# Mutating an antibody Fv against a BrnT family toxin

Target, a BrnT family toxin: MIKLIIKRIIWLEEFIEKIYLKHNVKQKEVYEILFGNTLYRFVEKGHRKNENIFVGLGKTPNERYLIVFFVYKKDGSVLVISARDMTKKEKKHYDNEK

Starting Fv: VH: EVQLVESGGGLVQPGGSLRLSCAASGFDVDDYSMHWVRQAPGKGLEWVASIQVRWGETSYADSVKGRFTISADTSKNTAYLQMNSLRAEDTAVYYCARLWFDYKKDDDISFTLAYWGQGTLVTVSS VL: DIQMTQSPSSLSASVGDRVTITCRASQSFSSDVAWYQQKPGKAPKLLIYSNDKLQSGVPSRFSGSRSGTDFTLTISSLQPEDFATYYCQQAYDYLITWTFGQGTKVEIK

The two are predicted to dock like this:
């Protein structure tokens, strides 16, 4: 099981707006996922040294199933790239992993 | 420069086994997702299997589940496809491919196979 | 799982023609597609990612678009080197259960 220490979240305004307009996901919900009981998965190495791409799968207190895509930096900073509702297959995978 | 070189293709009888190799250079396989995609003669592309090497997460097409196993050896920087209980319909060119994840400010996330090997031919025939 | 249905399965066109290839997803939301070109005897080559973004080195005569579950690859002015088979592919799910369309063969006449 991957454990990530997230020290802070970096937000770019364009990503905040994109995530809300495209996926109806609020910053609050992203915080609920990243600082909740989250299943982290490595995607691939980032474009820059000491940066890696991860997803975080989780459920908000209001029972919304979300997947968060982010860059994890060596210093513990996270840049949120996108967030959306899980697909049916992703939700089944998450539920099986507990 | 990213390069993928498949090997291990050949002629095999039905029910036989064959192991394909995909030697990678220009990146560490441990940092990416590796994929096999096949193409039967005169037919379209069919995704076969994938592995996220760092975590050992694997996925398979229904047509090959239980018969094919994808794996990797990070010390050799190589991905493998072990093919067992081969059938005539498994005859194809097998390509190795690497995932590319893109995320630009002005678009959504994207998962694509941007890097491909040359392919290796597997013929299953009596 | 998302099924990708391509149309047409083949077409013939003249140099300079505008060519349109359509790919339809079986589900109505949150699908991104990639488009690949494959010439005989060669591996596929990524052309378009994220529905409408050109991969580096791809000529600007190629474009992609989306309307609902319909995804379109357009070649604005067909060139002789565009003779190939084109595949769409769903690229949305994290779990990466990849489905290619059946392909569209473009013949230049």
């Amino acid at each position: 099981m991957i454990k990530l220490i997230i020290k802070r979240i970096i937000w770019l305004e364009e990503f905040i707006e994109k995530i809300y307009l495209k996926h109806n996901v609020k910053q609050k919900e992203v915080y609920e996922i990243l600082f909740g009981n989250t299943l982290y998965r490595f995607v691939e190495k980032g474009h820059r040294k000491n940066e890696n791409i991860f997803v975080g799968l989780g459920k908000t207190p209001n029972e919304r199933y979300l997947i968060v895509f982010f860059v994890y930096k060596k210093d513990g900073s996270v840049l949120v790239i996108s967030a959306r509702d899980m697909t049916k297959k992703e939700k089944k995978h998450y539920d099986n992993e507990k | 420069e990213v390069q993928l070189v498949e090997s291990g293709g050949g002629l095999v009888q039905p029910g036989g086994s064959l192991r394909l190799s995909c030697a990678a250079s220009g990146f560490d396989v441990d940092d990416y997702s590796m994929h096999w995609v096949r193409q039967a003669p005169g037919k379209g592309l069919e995704w076969v299997a994938s592995i996220q090497v760092r975590w050992g997460e694997t996925s398979y097409a229904d047509s090959v589940k239980g018969r094919f196993t994808i794996s990797a050896d990070t010390s050799k920087n190589t991905a493998y496809l072990q093919m067992n209980s081969l059938r005539a319909e498994d005859t194809a060119v097998y390509y190795c491919a690497r995932l590319w994840f893109d995320y630009k400010k002005d678009d959504d996330i994207s998962f694509t196979l941007a890097y491909w090997g040359q392919g290796t031919l597997v013929t299953v025939s009596s | 799982d998302i099924q990708m249905t391509q149309s047409p399965s083949s077409l013939s066109a003249s140099v300079g023609d505008r060519v349109t290839i359509t790919c339809r997803a079986s589900q109505s939301f949150s699908s991104d597609v990639a488009w690949y070109q494959q010439k005989p005897g060669k591996a596929p080559k990524l052309l378009i990612y994220s529905n409408d973004k050109l991969q580096s080195g791809v000529p600007s005569r190629f474009s992609g678009s989306r309307s609902g579950t319909d995804f379109t690859l357009t070649i604005s002015s067909l060139q002789p080197e565009d003779f190939a088979t084109y595949y769409c592919q769903q690229a949305y799910d994290y779990l990466i259960t990849w489905t290619f369309g059946q392909g569209t063969k473009v013949e230049i006449k």

The site spans strands (R41 to K45, I53, F69, V71, I81, S82, R84), helices (E14, F15, K18, K22, H23, K89, E90, H93) and loops (H47, T87), mixing hydrophobic and charged surface. Binder residues are marked VH or VL, and unmarked residues belong to the target. Numbering runs sequentially along each chain.

Every structure and binding outcome here is computed, not measured. Each round mutates the running best, initially the starting Fv.

## Round 1

Problem: Do VH Y32R and VH D108L push affinity up or down?

Solution: Down, by prediction. In CDR-H1, VH R32 keeps the tyrosine's packing on E44, adding a salt bridge to it and a hydrogen bond to the K45 backbone. In CDR-H3, leucine cannot make the aspartate's hydrogen bonds to H23 and S82, which may outweigh those gains. The pair is dropped.

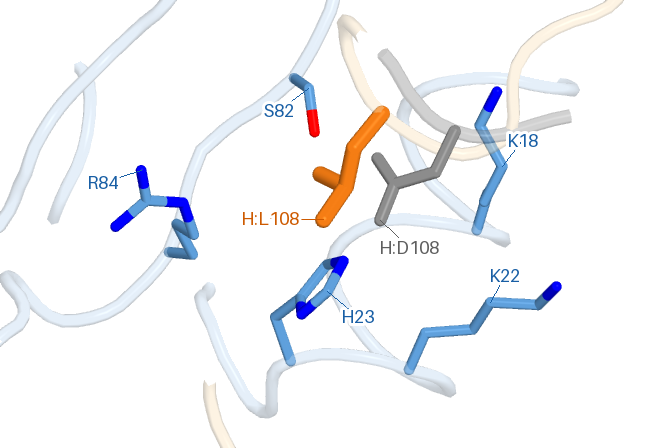
VH D108L near K22, H23 and S82, with the old side chain gray, the new one orange and target residues blue. Throughout, dashed lines are the polar contacts of just the one model drawn; the text follows the consensus of the predictions, so the two can differ.

## Round 2

Problem: Judge the variant with VH I109P and VL F29I: does binding drop?

Solution: No, predicted binding holds steady. Proline in CDR-H3 preserves the isoleucine's contact with F69 and also reaches S82. Neither residue at VL 29, in CDR-L1, touches the target consistently. The running best stays.

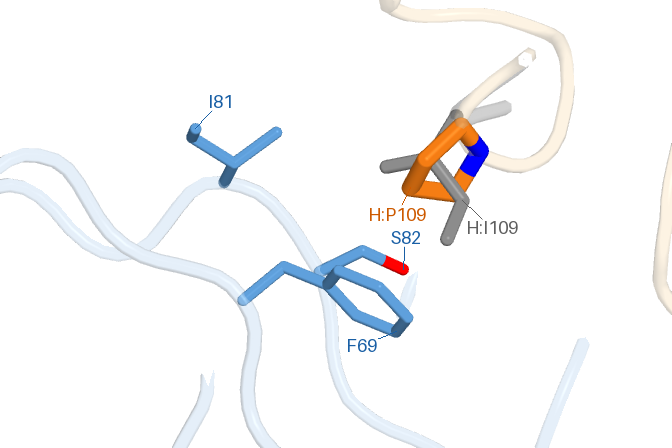
VH I109P beside F69, I81 and S82.

## Round 3

Problem: True or false: the variant with VH F101V and VH I109P binds less tightly than the running best.

Solution: False; it is predicted to bind more tightly. At VH 101 in CDR-H3, valine gives up the ring's packing on V43 and F69, keeps E44 and I53, and adds a backbone hydrogen bond to H47. Proline again rests on F69. A smaller side chain and stiffer loop may seat better together. Both carry forward.

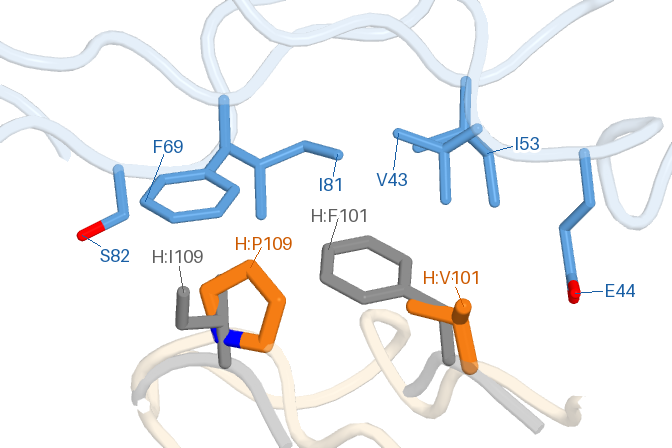
VH F101V and VH I109P among V43, E44, I53 and F69.

## Round 4

Problem: Does the variant with VH K105P and VL S30D bind more tightly than the running best?

Solution: No, modelled binding is essentially unchanged. Neither original residue has a steady contact in the running best. The CDR-H3 proline now meets E14 and F15, and the CDR-L1 aspartate meets H23, apparently to little benefit. Neither is kept.

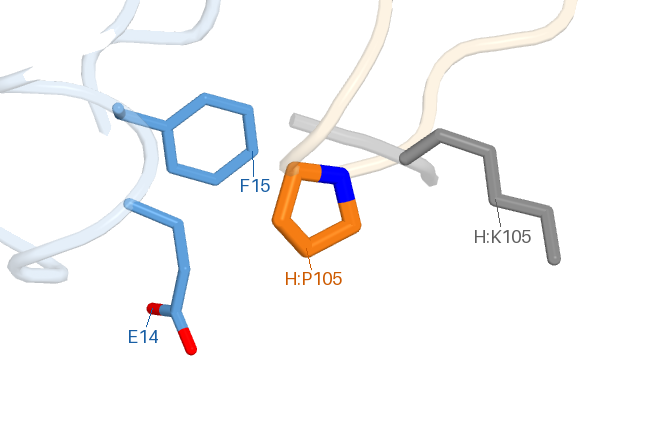
VH K105P near E14 and F15, with the old binder laid onto the new pose.

## Round 5

Problem: What would you expect from VH W55H with VH L99V?

Solution: Expect roughly unchanged binding. In CDR-H2, histidine retains the tryptophan's contact with F42, trades I2 for R41, and hydrogen-bonds to the F42 backbone. VH 99, in CDR-H3, only grazes the target either way. A large ring at VH 55 seems dispensable, but the running best stays.

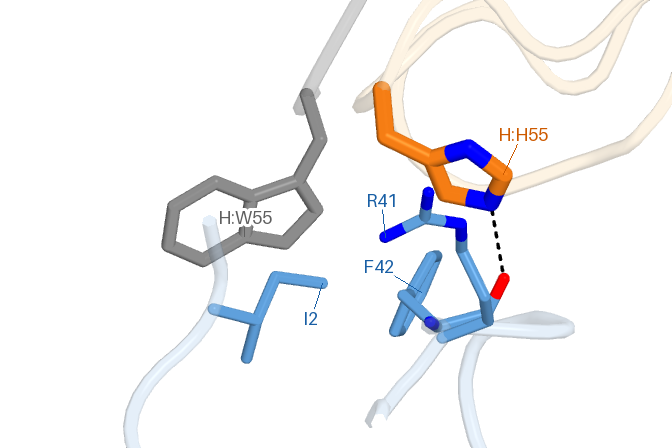
VH W55H beside I2, R41 and F42.

## Round 6

Problem: In what direction, if any, would VH D30L and VL Y92Q move binding?

Solution: In neither; the prediction stays put. VH 30, in CDR-H1, merely brushes F42 before and after. In CDR-L3, glutamine loses the tyrosine's hydrogen bond to R84 and its packing on R84 and T87. The contacts do not explain why this costs so little. Neither mutation is kept.

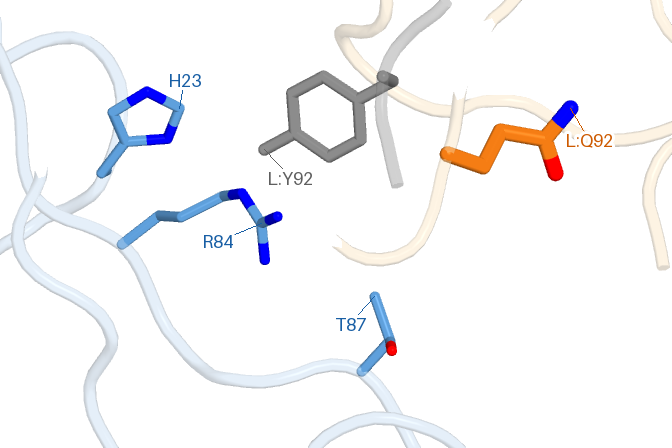
VL Y92Q near H23, R84 and T87.

## Round 7

Problem: Do VH R54V and VH Y103G raise or lower affinity?

Solution: They lower predicted affinity. In CDR-H2, valine loses the arginine's contact with F42. In CDR-H3, glycine leaves nothing where tyrosine lay against H47, I53, V71 and I81. Uncovering that largely hydrophobic patch is a plausible cost. Both are discarded.

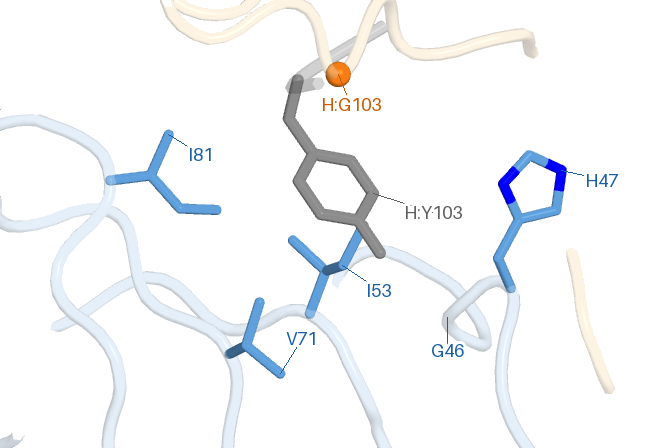
VH Y103G facing H47, I53, V71 and I81.

## Round 8

Problem: Judge VH Y103K with VL T97V: does binding fall?

Solution: Yes, it falls in the model. Lysine reaches I53 and I81 but misses H47 and V71, and brings a charge to a greasy surface. In CDR-L3, valine still touches K89 but lacks the threonine hydroxyl that bonded to it. Either could hurt, and neither is kept.

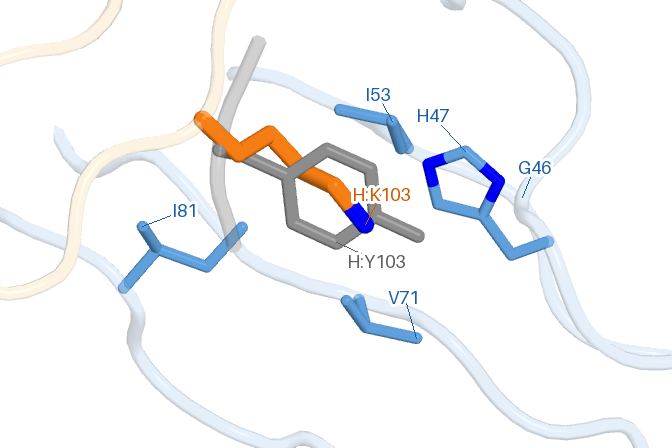
VH Y103K facing H47, I53, V71 and I81.

## Round 9

Problem: True or false: combining VH D31G, VH Y32K, VL F29Y and VL D93S weakens binding.

Solution: True, and the predicted loss is large. VH G31 keeps the backbone hydrogen bond to K45 but loses the packing. VH K32 still touches E44, and VL Y29 still touches T87. In CDR-L3, serine replaces a like-charge approach to E90 with a hydrogen bond. Elsewhere, VH V101 loses its backbone bond to E44, so the fit along this strand may suffer. All four are dropped.

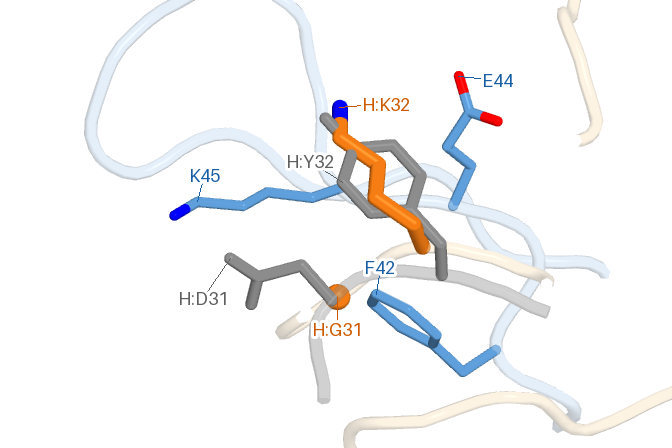
VH D31G and VH Y32K beside F42, E44 and K45.

## Round 10

Problem: Do VH Y32H and VH R54G give tighter binding than the running best?

Solution: No; computed binding is weaker. Histidine keeps the packing on E44 and adds a hydrogen bond, while glycine abandons F42. VL Y92 also loses its hold on R84. The new polar contact seems insufficient compensation, and the running best stays.

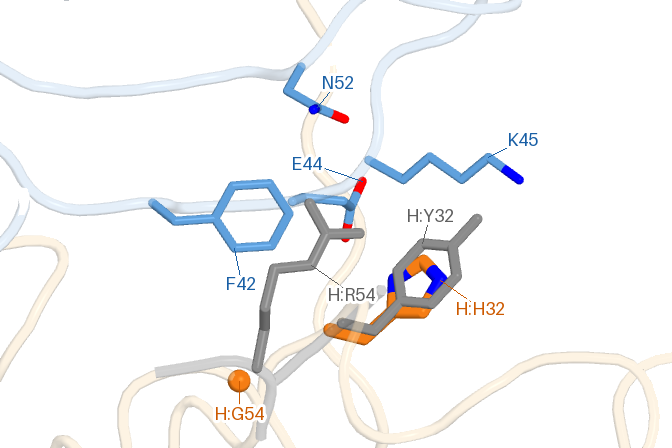
VH Y32H and VH R54G near F42, E44 and K45.

## Round 11

Problem: What would you expect from VH R54V with VH Y103Q?

Solution: Expect weaker binding. This time valine does touch F42, while glutamine, like lysine, reaches I53 and I81 but misses H47 and V71. Rounds 7, 8 and 11 together suggest that this patch prefers a broad ring, though VH 103 never changes alone. The pair is dropped.

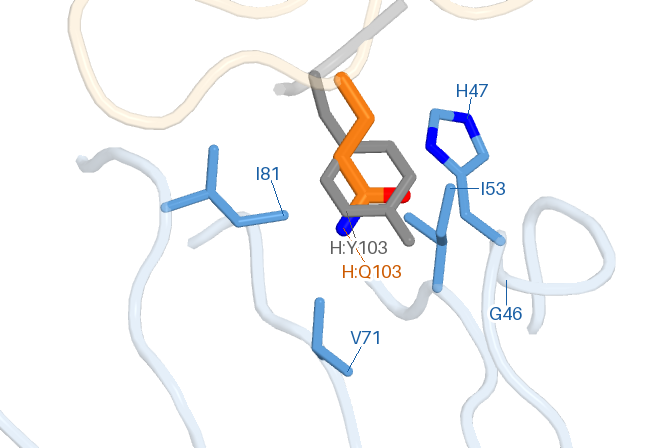
VH Y103Q facing H47, I53, V71 and I81.

## Round 12

Problem: Which way, if any, would VH P109F and VL L95S move binding?

Solution: Neither way, the model suggests. Phenylalanine extends the proline's F69 contact to I53, V55, F70 and I81. In CDR-L3, serine loses the leucine's packing on E90 and H93. Gain and loss may cancel, and the running best stays.

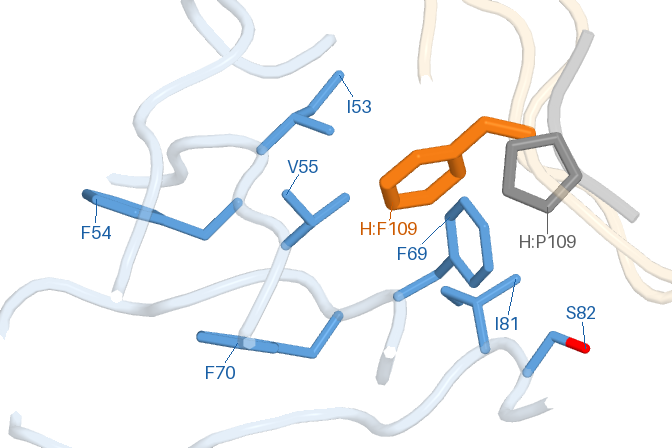
VH P109F among I53, V55, F69, F70 and I81.

## Round 13

Problem: Do VH Y32R and VH D107N send affinity up or down?

Solution: Down, as computed. Arginine again bonds to E44 and the K45 backbone, now without the tyrosine's packing. In CDR-H3, VH N107 gains a backbone hydrogen bond to K18, but removes a negative charge near K18 and K22, which the aspartate only skimmed. Lost packing or lost charge could be responsible. Neither mutation is kept.

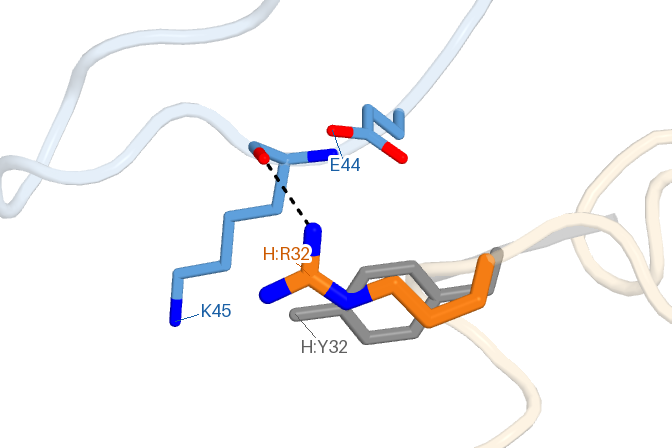
VH Y32R beside E44 and K45.

## Round 14

Problem: Judge VH W55N with VH E57D: does binding drop?

Solution: No, predicted binding climbs. In CDR-H2, asparagine leaves I2, packs on R41 and F42, and hydrogen-bonds to the F42 backbone. The shorter aspartate preserves the R41 salt bridge, and VH Q52 regains a bond to the V43 backbone. Compact polar residues may suit this strand, although histidine made similar contacts in round 5 without a gain. Both carry forward.

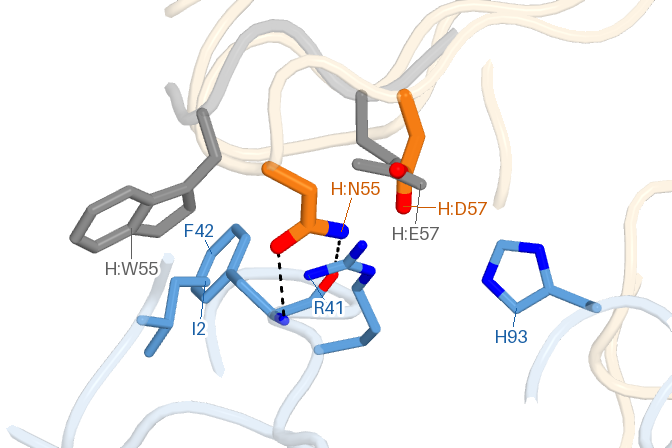
VH W55N and VH E57D near I2, R41, F42 and H93.

## Round 15

Problem: True or false: the variant with VH D28T, VH F111Y, VL L95P and VL W98L binds less tightly than the running best.

Solution: False; modelled binding is tighter. VH 28 and VL 98 have no steady contact before or after, and VH Y111 in CDR-H3 loosens the phenylalanine's packing on V43 and F69. VL P95 keeps H93 but releases E90. Nearby, VL D93 gains a hydrogen bond to T87, and VL Y92 now bonds to R84 through its backbone. CDR-L3 may be better shaped, but no single mutation can be credited. All four carry forward.

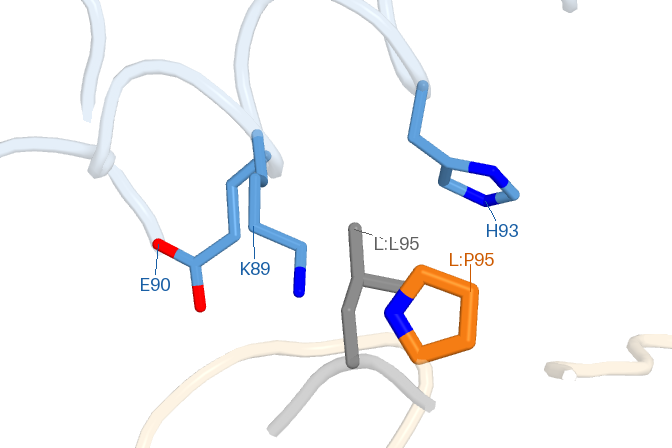
VL L95P beside K89, E90 and H93.

## Round 16

Problem: Does the variant with VH N55W, VH D57E, VH P109I and VL P95L bind more tightly than the running best?

Solution: No; it is predicted to be weaker. These reversions broaden contact: tryptophan reaches M1 and I2, glutamate H93, isoleucine S82 and leucine K89. However, the bond to the F42 backbone disappears, as does a salt bridge from VH D107 to K22. Those bonds, or the prolines' rigidity, may matter more than added bulk. The running best stays.

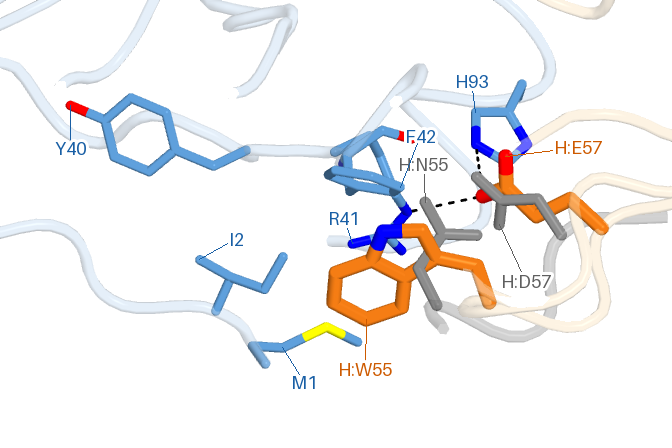
VH N55W and VH D57E near M1, I2, R41, F42 and H93.

## Round 17

Problem: What would you expect from VH L99Y with VL Y92N?

Solution: Expect much weaker binding. Asparagine loses the backbone bond to R84 and only grazes R84 and T87. Yet losing this tyrosine cost little in round 6, so it may matter more in the altered CDR-L3. Alternatively, bulky VH Y99, which hardly meets E44, may disturb CDR-H3. Both are dropped.

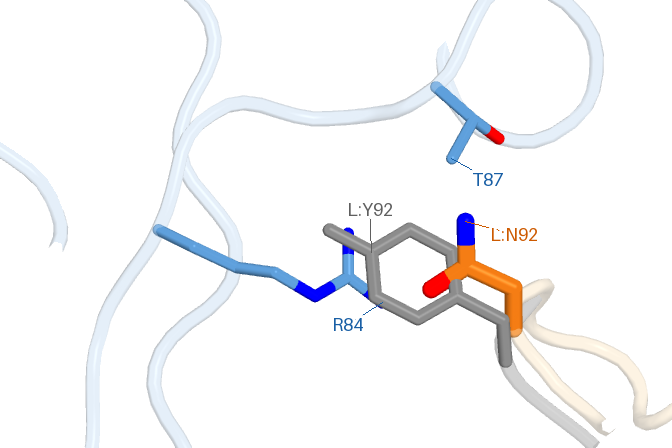
VL Y92N beside R84 and T87.

## Round 18

Problem: In what direction, if any, would VH D31Y, VH S33G, VH D57H and VH L99P move binding?

Solution: Sharply downward, by prediction. Beforehand, VH D31 holds K45, VH D57 pairs with R41, and VH S33 and VH L99 skim V43 and E44 respectively. The variant cannot be placed reliably on the target, so its contacts are unknown. Losing acids beside basic residues, or distorting loops with glycine and proline, could contribute. None is kept.

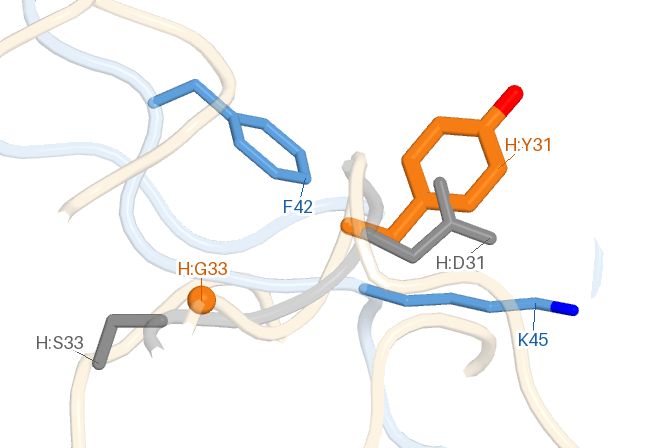
VH D31Y and VH S33G near F42 and K45, with the variant laid onto the earlier design's pose.

## The overall best design

The round 15 design, which also carries the mutations of rounds 3 and 14, is predicted to bind far better than the start, with a confidently modelled interface.

Final Fv: VH: EVQLVESGGGLVQPGGSLRLSCAASGFTVDDYSMHWVRQAPGKGLEWVASIQVRNGDTSYADSVKGRFTISADTSKNTAYLQMNSLRAEDTAVYYCARLWVDYKKDDDPSYTLAYWGQGTLVTVSS VL: DIQMTQSPSSLSASVGDRVTITCRASQSFSSDVAWYQQKPGKAPKLLIYSNDKLQSGVPSRFSGSRSGTDFTLTISSLQPEDFATYYCQQAYDYPITLTFGQGTKVEIK

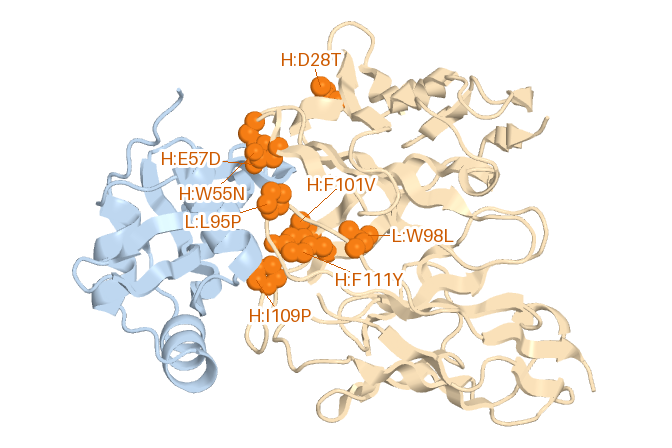
The final complex, with the target pale blue, the binder pale orange and side chains that differ from the start as orange spheres.

## What this target wants

Along R41 to K45, the predictions favor hydrogen bonds to the target backbone from VH D31, VH Q52 and VH N55, a short acid at VH 57 facing R41, and tyrosine at VH 32 against E44. On the hydrophobic patch, they favor tyrosine at VH 103, with compact valine at VH 101 and proline at VH 109, though VH 109 seems tolerant. VH D107 and VH D108 supply polar partners for K22, H23 and S82. From R84 to H93, the favored design uses VL Y92, VL D93, VL Y94 and VL P95.

Since mutations always come in groups, preferences at single positions are inferences. The predictions discourage replacing VH Y32 with basic residues or histidine, shortening VH R54, removing the ring at VH 103, and placing tyrosine or proline at VH 99. They also suggest avoiding bulk or salt bridges added simply to make more contact.